Designing a minibinder against a Branchiostoma glutathione transferase

The surface we want to cover on this Branchiostoma glutathione transferase is mostly helical, with nonpolar patches set among charged side chains and bordered by loops and the C-terminal tail. Our 78-residue binder lays two helices across it.

The target sequence: MTPERCGLTRGLSETTSMSEPGKPKLTYFNGRGQAESVRLVLAAAGVEFDEKYVETKDELEKLREGGDLLFLQLPLLEINGVKLVQVGAIVRHVARRAALYGKNNVESAKCDMLAEGARDFNEIFNALPFAPDRSAAEDEIQDNVLPRWLPIFEQALDDNGTGFLVGTGMTFADVALLEPLLTISELYPYALEDYSKLEDFLSYMREVPNLAKYLNSSHRKPPADDKYVELVQGILS

The starting binder: MKYRYENKNPEQRLRGELAGAFIARLAPEAIVRVSPSPDGKGVIVDISVPDEDKTAQFLVEALMNQAGGFELKEKKPN

Predicted starting complex, target first:
Amino acid sequence: MTPERCGLTRGLSETTSMSEPGKPKLTYFNGRGQAESVRLVLAAAGVEFDEKYVETKDELEKLREGGDLLFLQLPLLEINGVKLVQVGAIVRHVARRAALYGKNNVESAKCDMLAEGARDFNEIFNALPFAPDRSAAEDEIQDNVLPRWLPIFEQALDDNGTGFLVGTGMTFADVALLEPLLTISELYPYALEDYSKLEDFLSYMREVPNLAKYLNSSHRKPPADDKYVELVQGILS
Amino acid sequence: MKYRYENKNPEQRLRGELAGAFIARLAPEAIVRVSPSPDGKGVIVDISVPDEDKTAQFLVEALMNQAGGFELKEKKPN
Repeated sequence: MTPERCGLTRGLSETTSMSEPGKPKLTYFNGRGQAESVRLVLAAAGVEFDEKYVETKDELEKLREGGDLLFLQLPLLEINGVKLVQVGAIVRHVARRAALYGKNNVESAKCDMLAEGARDFNEIFNALPFAPDRSAAEDEIQDNVLPRWLPIFEQALDDNGTGFLVGTGMTFADVALLEPLLTISELYPYALEDYSKLEDFLSYMREVPNLAKYLNSSHRKPPADDKYVELVQGILS
Repeated sequence: MKYRYENKNPEQRLRGELAGAFIARLAPEAIVRVSPSPDGKGVIVDISVPDEDKTAQFLVEALMNQAGGFELKEKKPN
């Protein structure tokens, strides 16, 4: 008996069923890092969530020993009775449930393509706080990284022509692009001045009600500082 | 640029492999090799990126620093 035949008229949740009521719970360090992509997509989906912070090496070791970290890494999202790791998998799970994944297979493939690119771009900024020579890394970002990456996404917005990366409404690809643009606007306030599509996109996305609520909340973590860097290095060493 | 990192905990091999895979994703011309240290008591991560690719160089250094416990043993031009 295939799951598709059980309970069709009763809500198509398969057998996994018996989801407990309750808010999703996101487990990570107390900072942006890899978890910020998850926070942003939950916010865009209008999903409220609780956070648990790993603050010591012993706490991380206990999570690893308990088996919830399949690949021994954070973040972990517990949502609707499922425990998920890997940011890309987590983001896509949330996006599917919230209709943030395009209207058909072609749009979904474009979402995947653009989100993978935006994530690669964003990881450069996630790495920045850990650079031994931050000043040289910031010079490299401004001189080479931004001129390589920004035109790509400027063109992608222009080619689609709707103000979004894919189709006519917001998808998780737009949320994936929003993340590095927010960081760029914090670090280099004038970097987008020659990219009118990106500038308009960032302005629009900041005003999406669910995102605006999150970005103005105390749940939006500050940029990584030396204390955060030392904490993370200490826990992971 | 050629880098050699060492972690003196042999159980950290997976972490070295994950950091190396991430470096290779972001710097596709990187050549990464993870091996046991000669005495069998640690993990060696060797990374090569083009001398002219300063973005790849900063990413190697930042990501290996983030991984924690990996000490830079050698850094030299190709």

Every structure and binding change here is computed, and none is measured at the bench. Each variant is built from the best design so far, the reference, and compared with it.

1. We begin with K54Y/T55R in the binder's second helix, and computed binding goes down sharply. Position 54 only grazes target Glu140 with either residue. Binder Thr55 hydrogen-bonds to that glutamate through both backbone and side chain. Arginine keeps only the backbone bond and brings its charge near target Arg148, a plausible source of the loss.

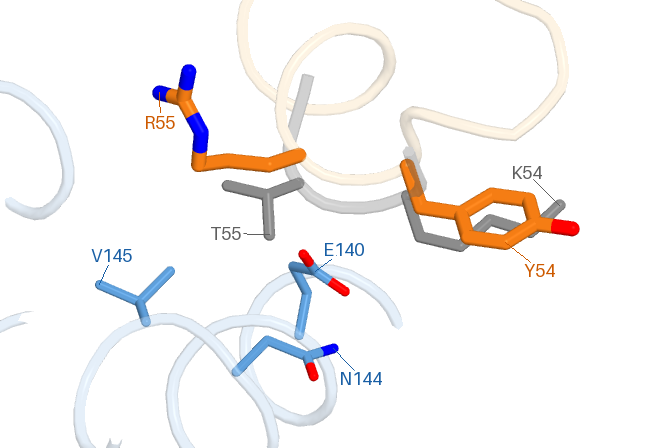
T55R and K54Y beside target Glu140, Asn144 and Val145, with old side chains gray, new ones orange and target residues blue. Here and below, any dashes link polar atoms that lie close in one sampled model; the text follows the consensus of the predictions, so the two can differ.

2. For R15V/R25N/E61I, the predicted effect is strongly negative. In the binder's first helix, Val15 gives up a hydrogen bond to the backbone of target Leu236, and Asn25 trades salt bridges with target Glu116 and Asp120 for a hydrogen bond to Asp120. Binder position 61 still rests on target Pro132, so the lost polar contacts are the likelier cause.

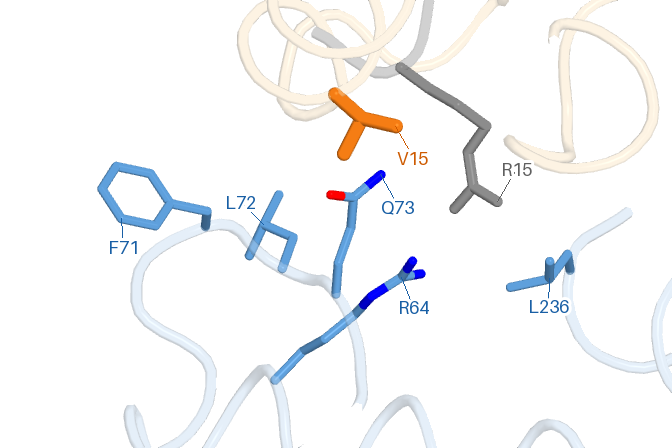
R15V with target Arg64, Leu72 and Leu236.

3. A62I/G69S is expected to reduce affinity greatly. Binder Ala62, in the second helix, nestles against target Ala127, Phe130 and Ala131. Isoleucine loses Phe130, and neighboring binder residues lose packing too, as though the branched side chain props the helix away. Binder loop position 69 hardly reaches the target either way.

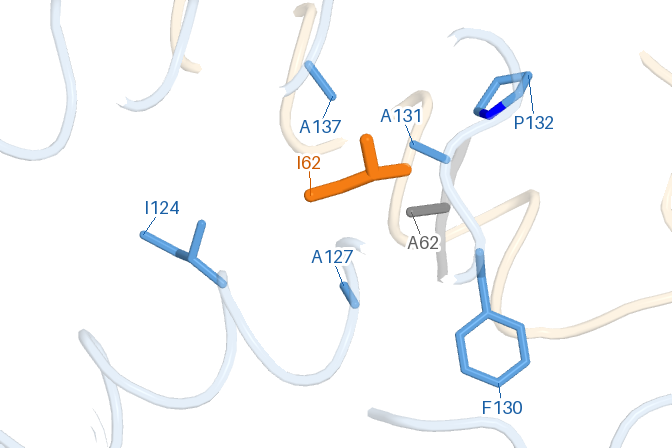
A62I among target Ala127, Phe130 and Ala131.

4. With L18F/F58M/Q66M, computed binding goes up, and this becomes the reference. Binder Phe18 keeps target Gln73 and adds Phe71, while binder Met66 extends from target Phe130 to Asn126 and Ala127. Binder Met58 lies on target Ala137 and Glu140, covering less nonpolar surface than phenylalanine does. Broader packing at 18 and 66 may explain the gain, but we cannot separate the replacements.

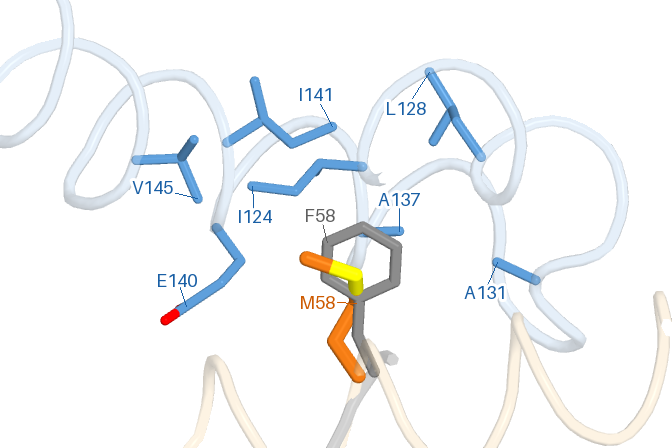
F58M with target Ile124, Ala137, Glu140 and Ile141.

5. Next comes R15Q/E52D, whose predicted effect is positive, so we carry both forward. Binder Arg15 sits close to another positive charge, target Arg64. Neutral glutamine hydrogen-bonds to that arginine and still leans on target Leu236, probably turning repulsion into attraction. Binder loop position 52 makes no lasting contact before or after.

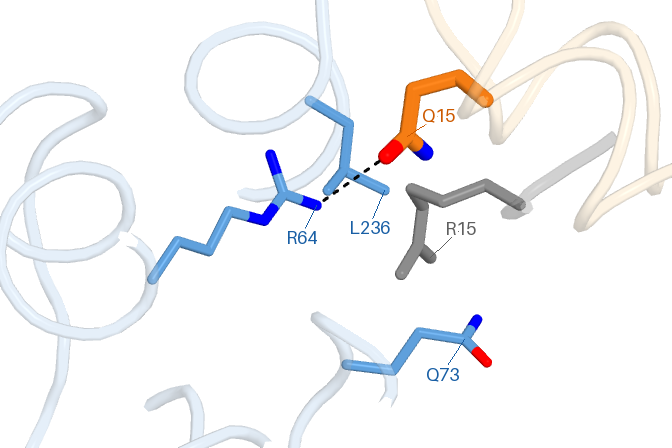
R15Q beside target Arg64, Gln73 and Leu236.

6. M58V/A62W/M66F sends computed binding steeply down. The binder cannot be placed reliably, so we have no new contacts to read. Crowding is a reasonable guess, since tryptophan must fit where a methyl group meets target Ala127, Phe130 and Ala131.

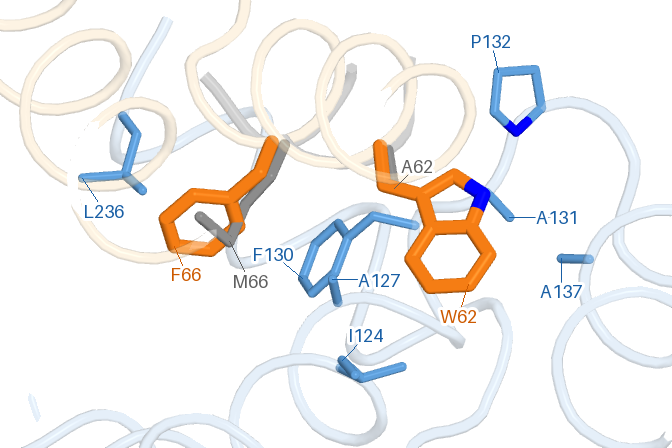
A62W and M66F with target Ala127, Phe130 and Ala131.

7. Now take K54D/L59M: the predicted effect is large and negative. Binder Asp54 puts a negative charge next to target Glu140. Binder Met59 retains leucine's contact with target Ile124 and adds Ala127, while binder Gln15 slips off target Leu236. Repulsion may contribute, though so may the changed shape at 59.

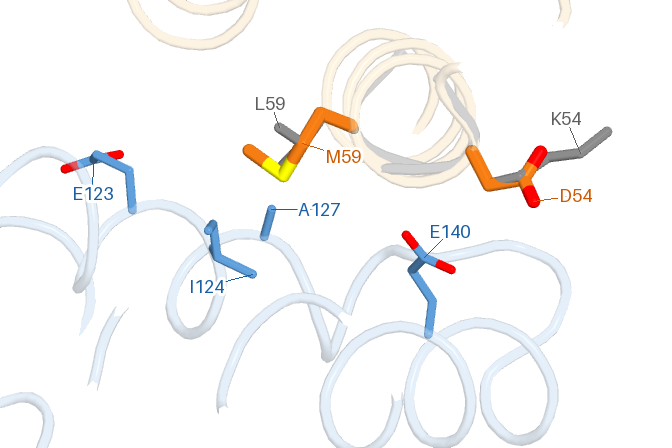
L59M and K54D near target Ile124, Ala127 and Glu140.

8. We expect Q15L/L26I to reduce affinity substantially. Binder Leu15 lies against target Arg64 and Leu72, but cannot make glutamine's hydrogen bond. Binder Ile26 keeps target Glu123 and loses Asp120, and binder Gln12 lets go of the target's tail. The new nonpolar contact apparently fails to make up for these losses.

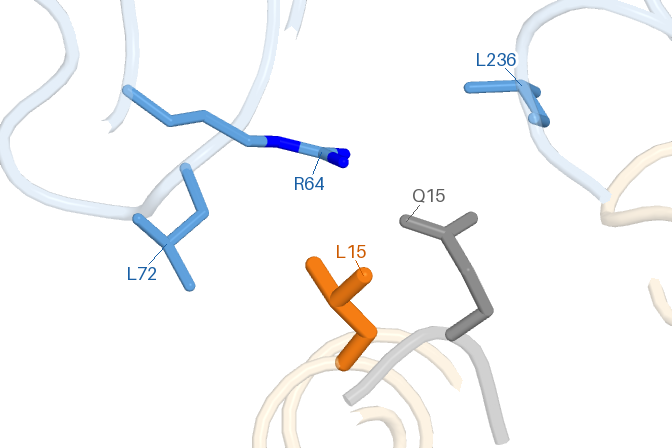
Q15L with target Arg64, Leu72 and Leu236.

9. Under Q12T/K54N, computed binding goes far down. Binder Gln12, in the first helix, hydrogen-bonds to the backbone of target Leu236 and touches Ser237; the shorter threonine holds neither. Binder position 54 remains peripheral, which points to lost reach at 12.

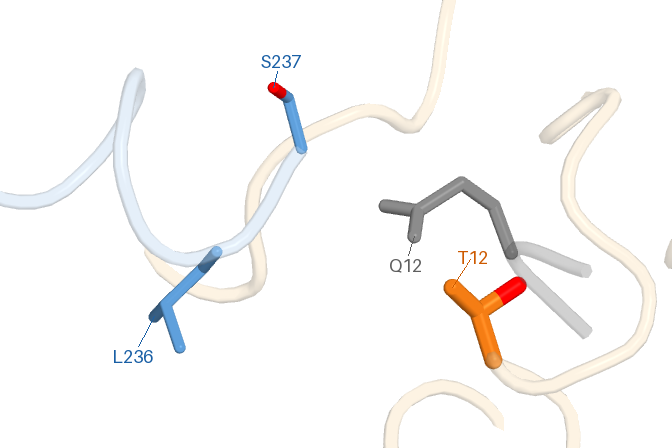
Q12T beside target Leu236 and Ser237.

10. F22L/L59R has a strongly negative predicted effect. Binder position 22 only brushes the target in either form. Binder Arg59 largely abandons leucine's packing against target Ile124, and binder Leu63 leaves target Ala127. A charged side chain seems ill suited to this nonpolar patch.

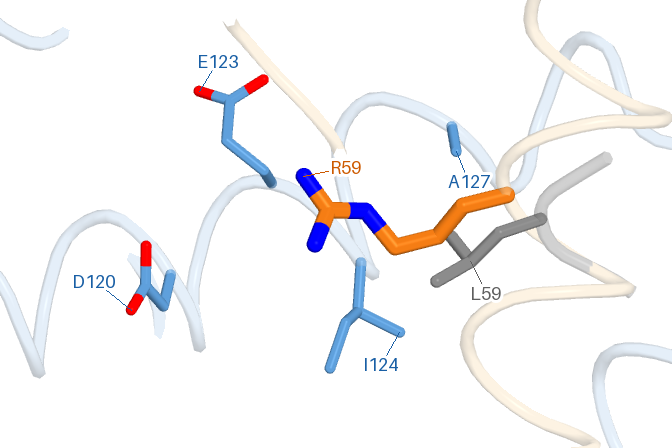
L59R with target Glu123, Ile124 and Ala127.

11. With A62Y/M66I, computed binding goes down a long way. Binder Tyr62 loses target Ala131 but gains Asn126 and a hydrogen bond to Gln34, and binder Ile66 adds target Leu236. However, the whole binder shifts, pulling its Gln12 off the tail and its Leu14 off target Leu72. Making room for the ring may cost more than the new contacts return.

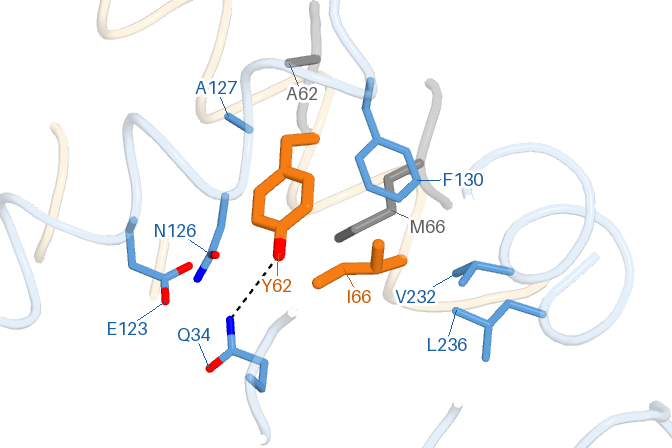
A62Y and M66I among target Gln34, Asn126, Phe130 and Leu236.

12. K54Y/T55H/A62L is expected to reduce affinity severely. No dependable bound arrangement emerges, so new contacts cannot explain it. The variant does remove the hydroxyl that bonds to target Glu140 and enlarge binder position 62, echoing earlier losses.

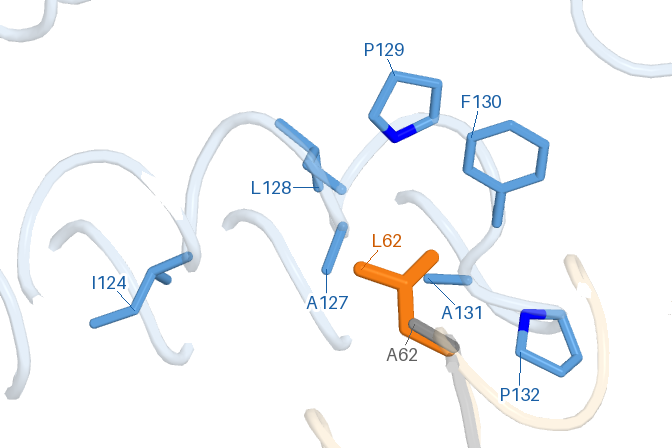
A62L laid onto the reference pose, with target Ala127, Phe130 and Ala131.

13. Back in the first helix, Q12F/L14F/F18M has a negative predicted effect. Binder Phe12 touches the target's tail but cannot make glutamine's hydrogen bond. Binder position 14 moves from target Leu72 to Phe71, and binder Met18 retains little of the ring's packing on target Leu72 and Gln73. Any of these could contribute.

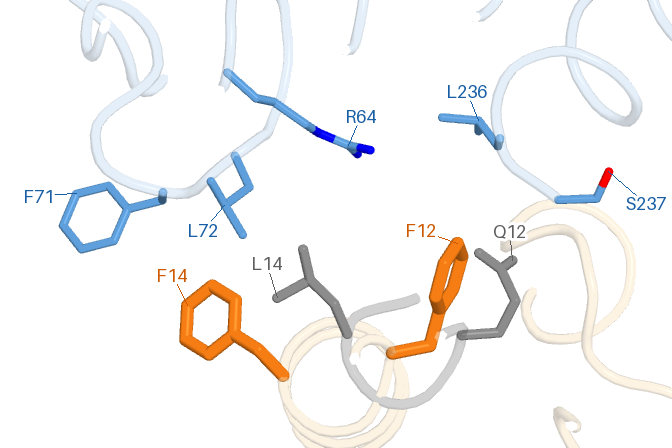
Q12F and L14F with target Phe71, Leu72, Leu236 and Ser237.

14. F22K/R25E is expected to enhance affinity, and it becomes the reference. Binder Phe22 makes only glancing contact, whereas lysine forms a salt bridge with target Glu123, despite nearby Arg119. Binder Glu25 escapes arginine's repulsion from target Arg119, yet loses the salt bridges to target Glu116 and Asp120 and sits near the latter's negative charge. The new bridge may help, but the contacts explain this result only partly.

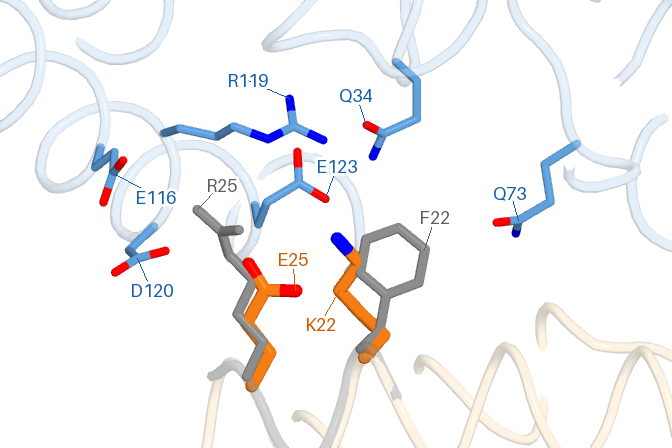
R25E and F22K beside target Glu116, Arg119, Asp120 and Glu123.

15. For F18N/T55K/G69T, computed binding goes down heavily, and the binder's placement becomes uncertain. We can only infer that losing the ring against target Leu72 and Gln73, the hydroxyl at target Glu140, or both, is costly.

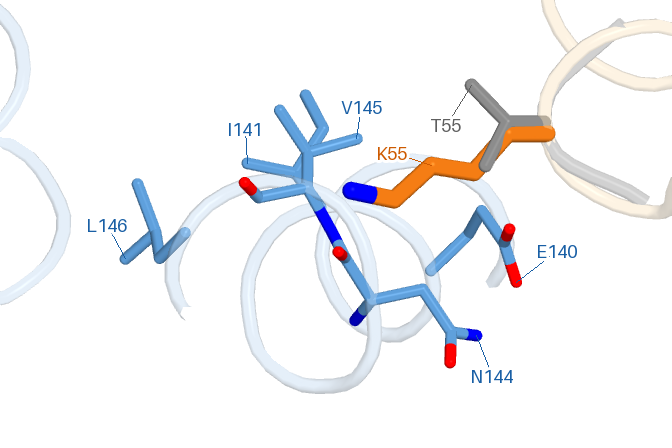
T55K laid onto the reference pose, with target Glu140, Asn144 and Val145.

16. K54H/N65V leaves computed binding essentially unchanged, and the reference stays. Binder His54, like lysine, just skims target Glu140. Binder Val65 loses asparagine's side-chain hydrogen bonds to target Phe130 and Gln233, but keeps its backbone bond to Gln233 and rests against Phe130 and Pro132. Packing may compensate for the missing bonds.

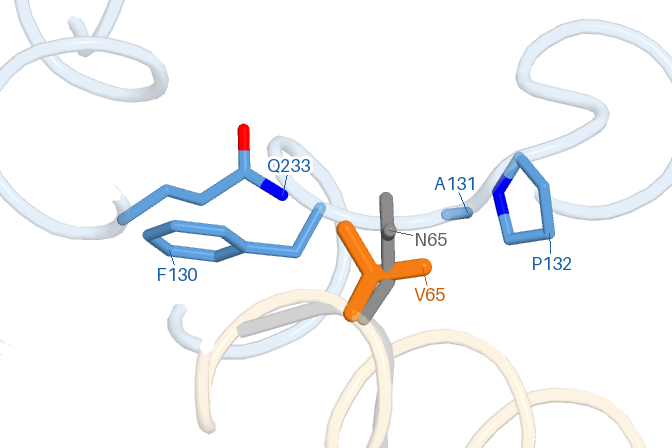
N65V with target Phe130, Pro132 and Gln233.

The best design overall is variant 14, which carries R15Q/L18F/F22K/R25E/E52D/F58M/Q66M and is predicted to bind far better than the start.

Its sequence: MKYRYENKNPEQRLQGEFAGAKIAELAPEAIVRVSPSPDGKGVIVDISVPDDDKTAQMLVEALMNMAGGFELKEKKPN

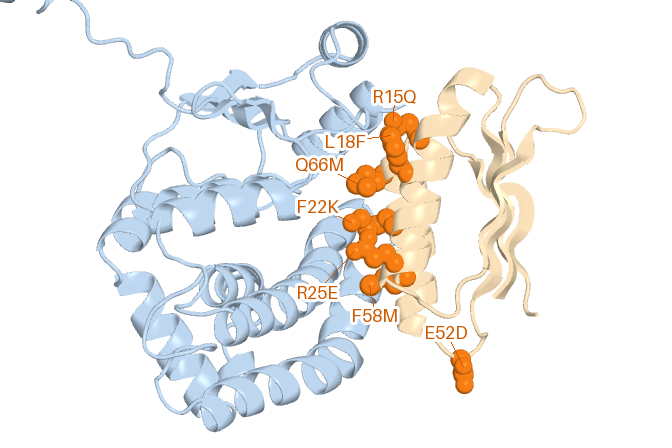
The final complex, with the target pale blue, the binder pale orange and side chains that differ from the start as orange spheres.

So what does this target want? Along the binder's first helix, the predictions favor glutamines at 12 and 15 to hydrogen-bond with the target's tail and Arg64, an aromatic ring at 18 against target Leu72 and Gln73, and lysine at 22 facing target Glu123, tested only together with glutamate at 25. Along the second, they favor threonine at 55 for target Glu140, leucine at 59 for target Ile124, methionines at 58 and 66, and a small alanine at 62. Position 65 appears to accept either asparagine or valine.

The predictions argue against bulk at binder position 62, large or basic residues at 55, an acid at 54, a charge at 59, and removing the hydrogen bonds at 12 and 15. Since every variant combines replacements, each of these preferences remains an inference.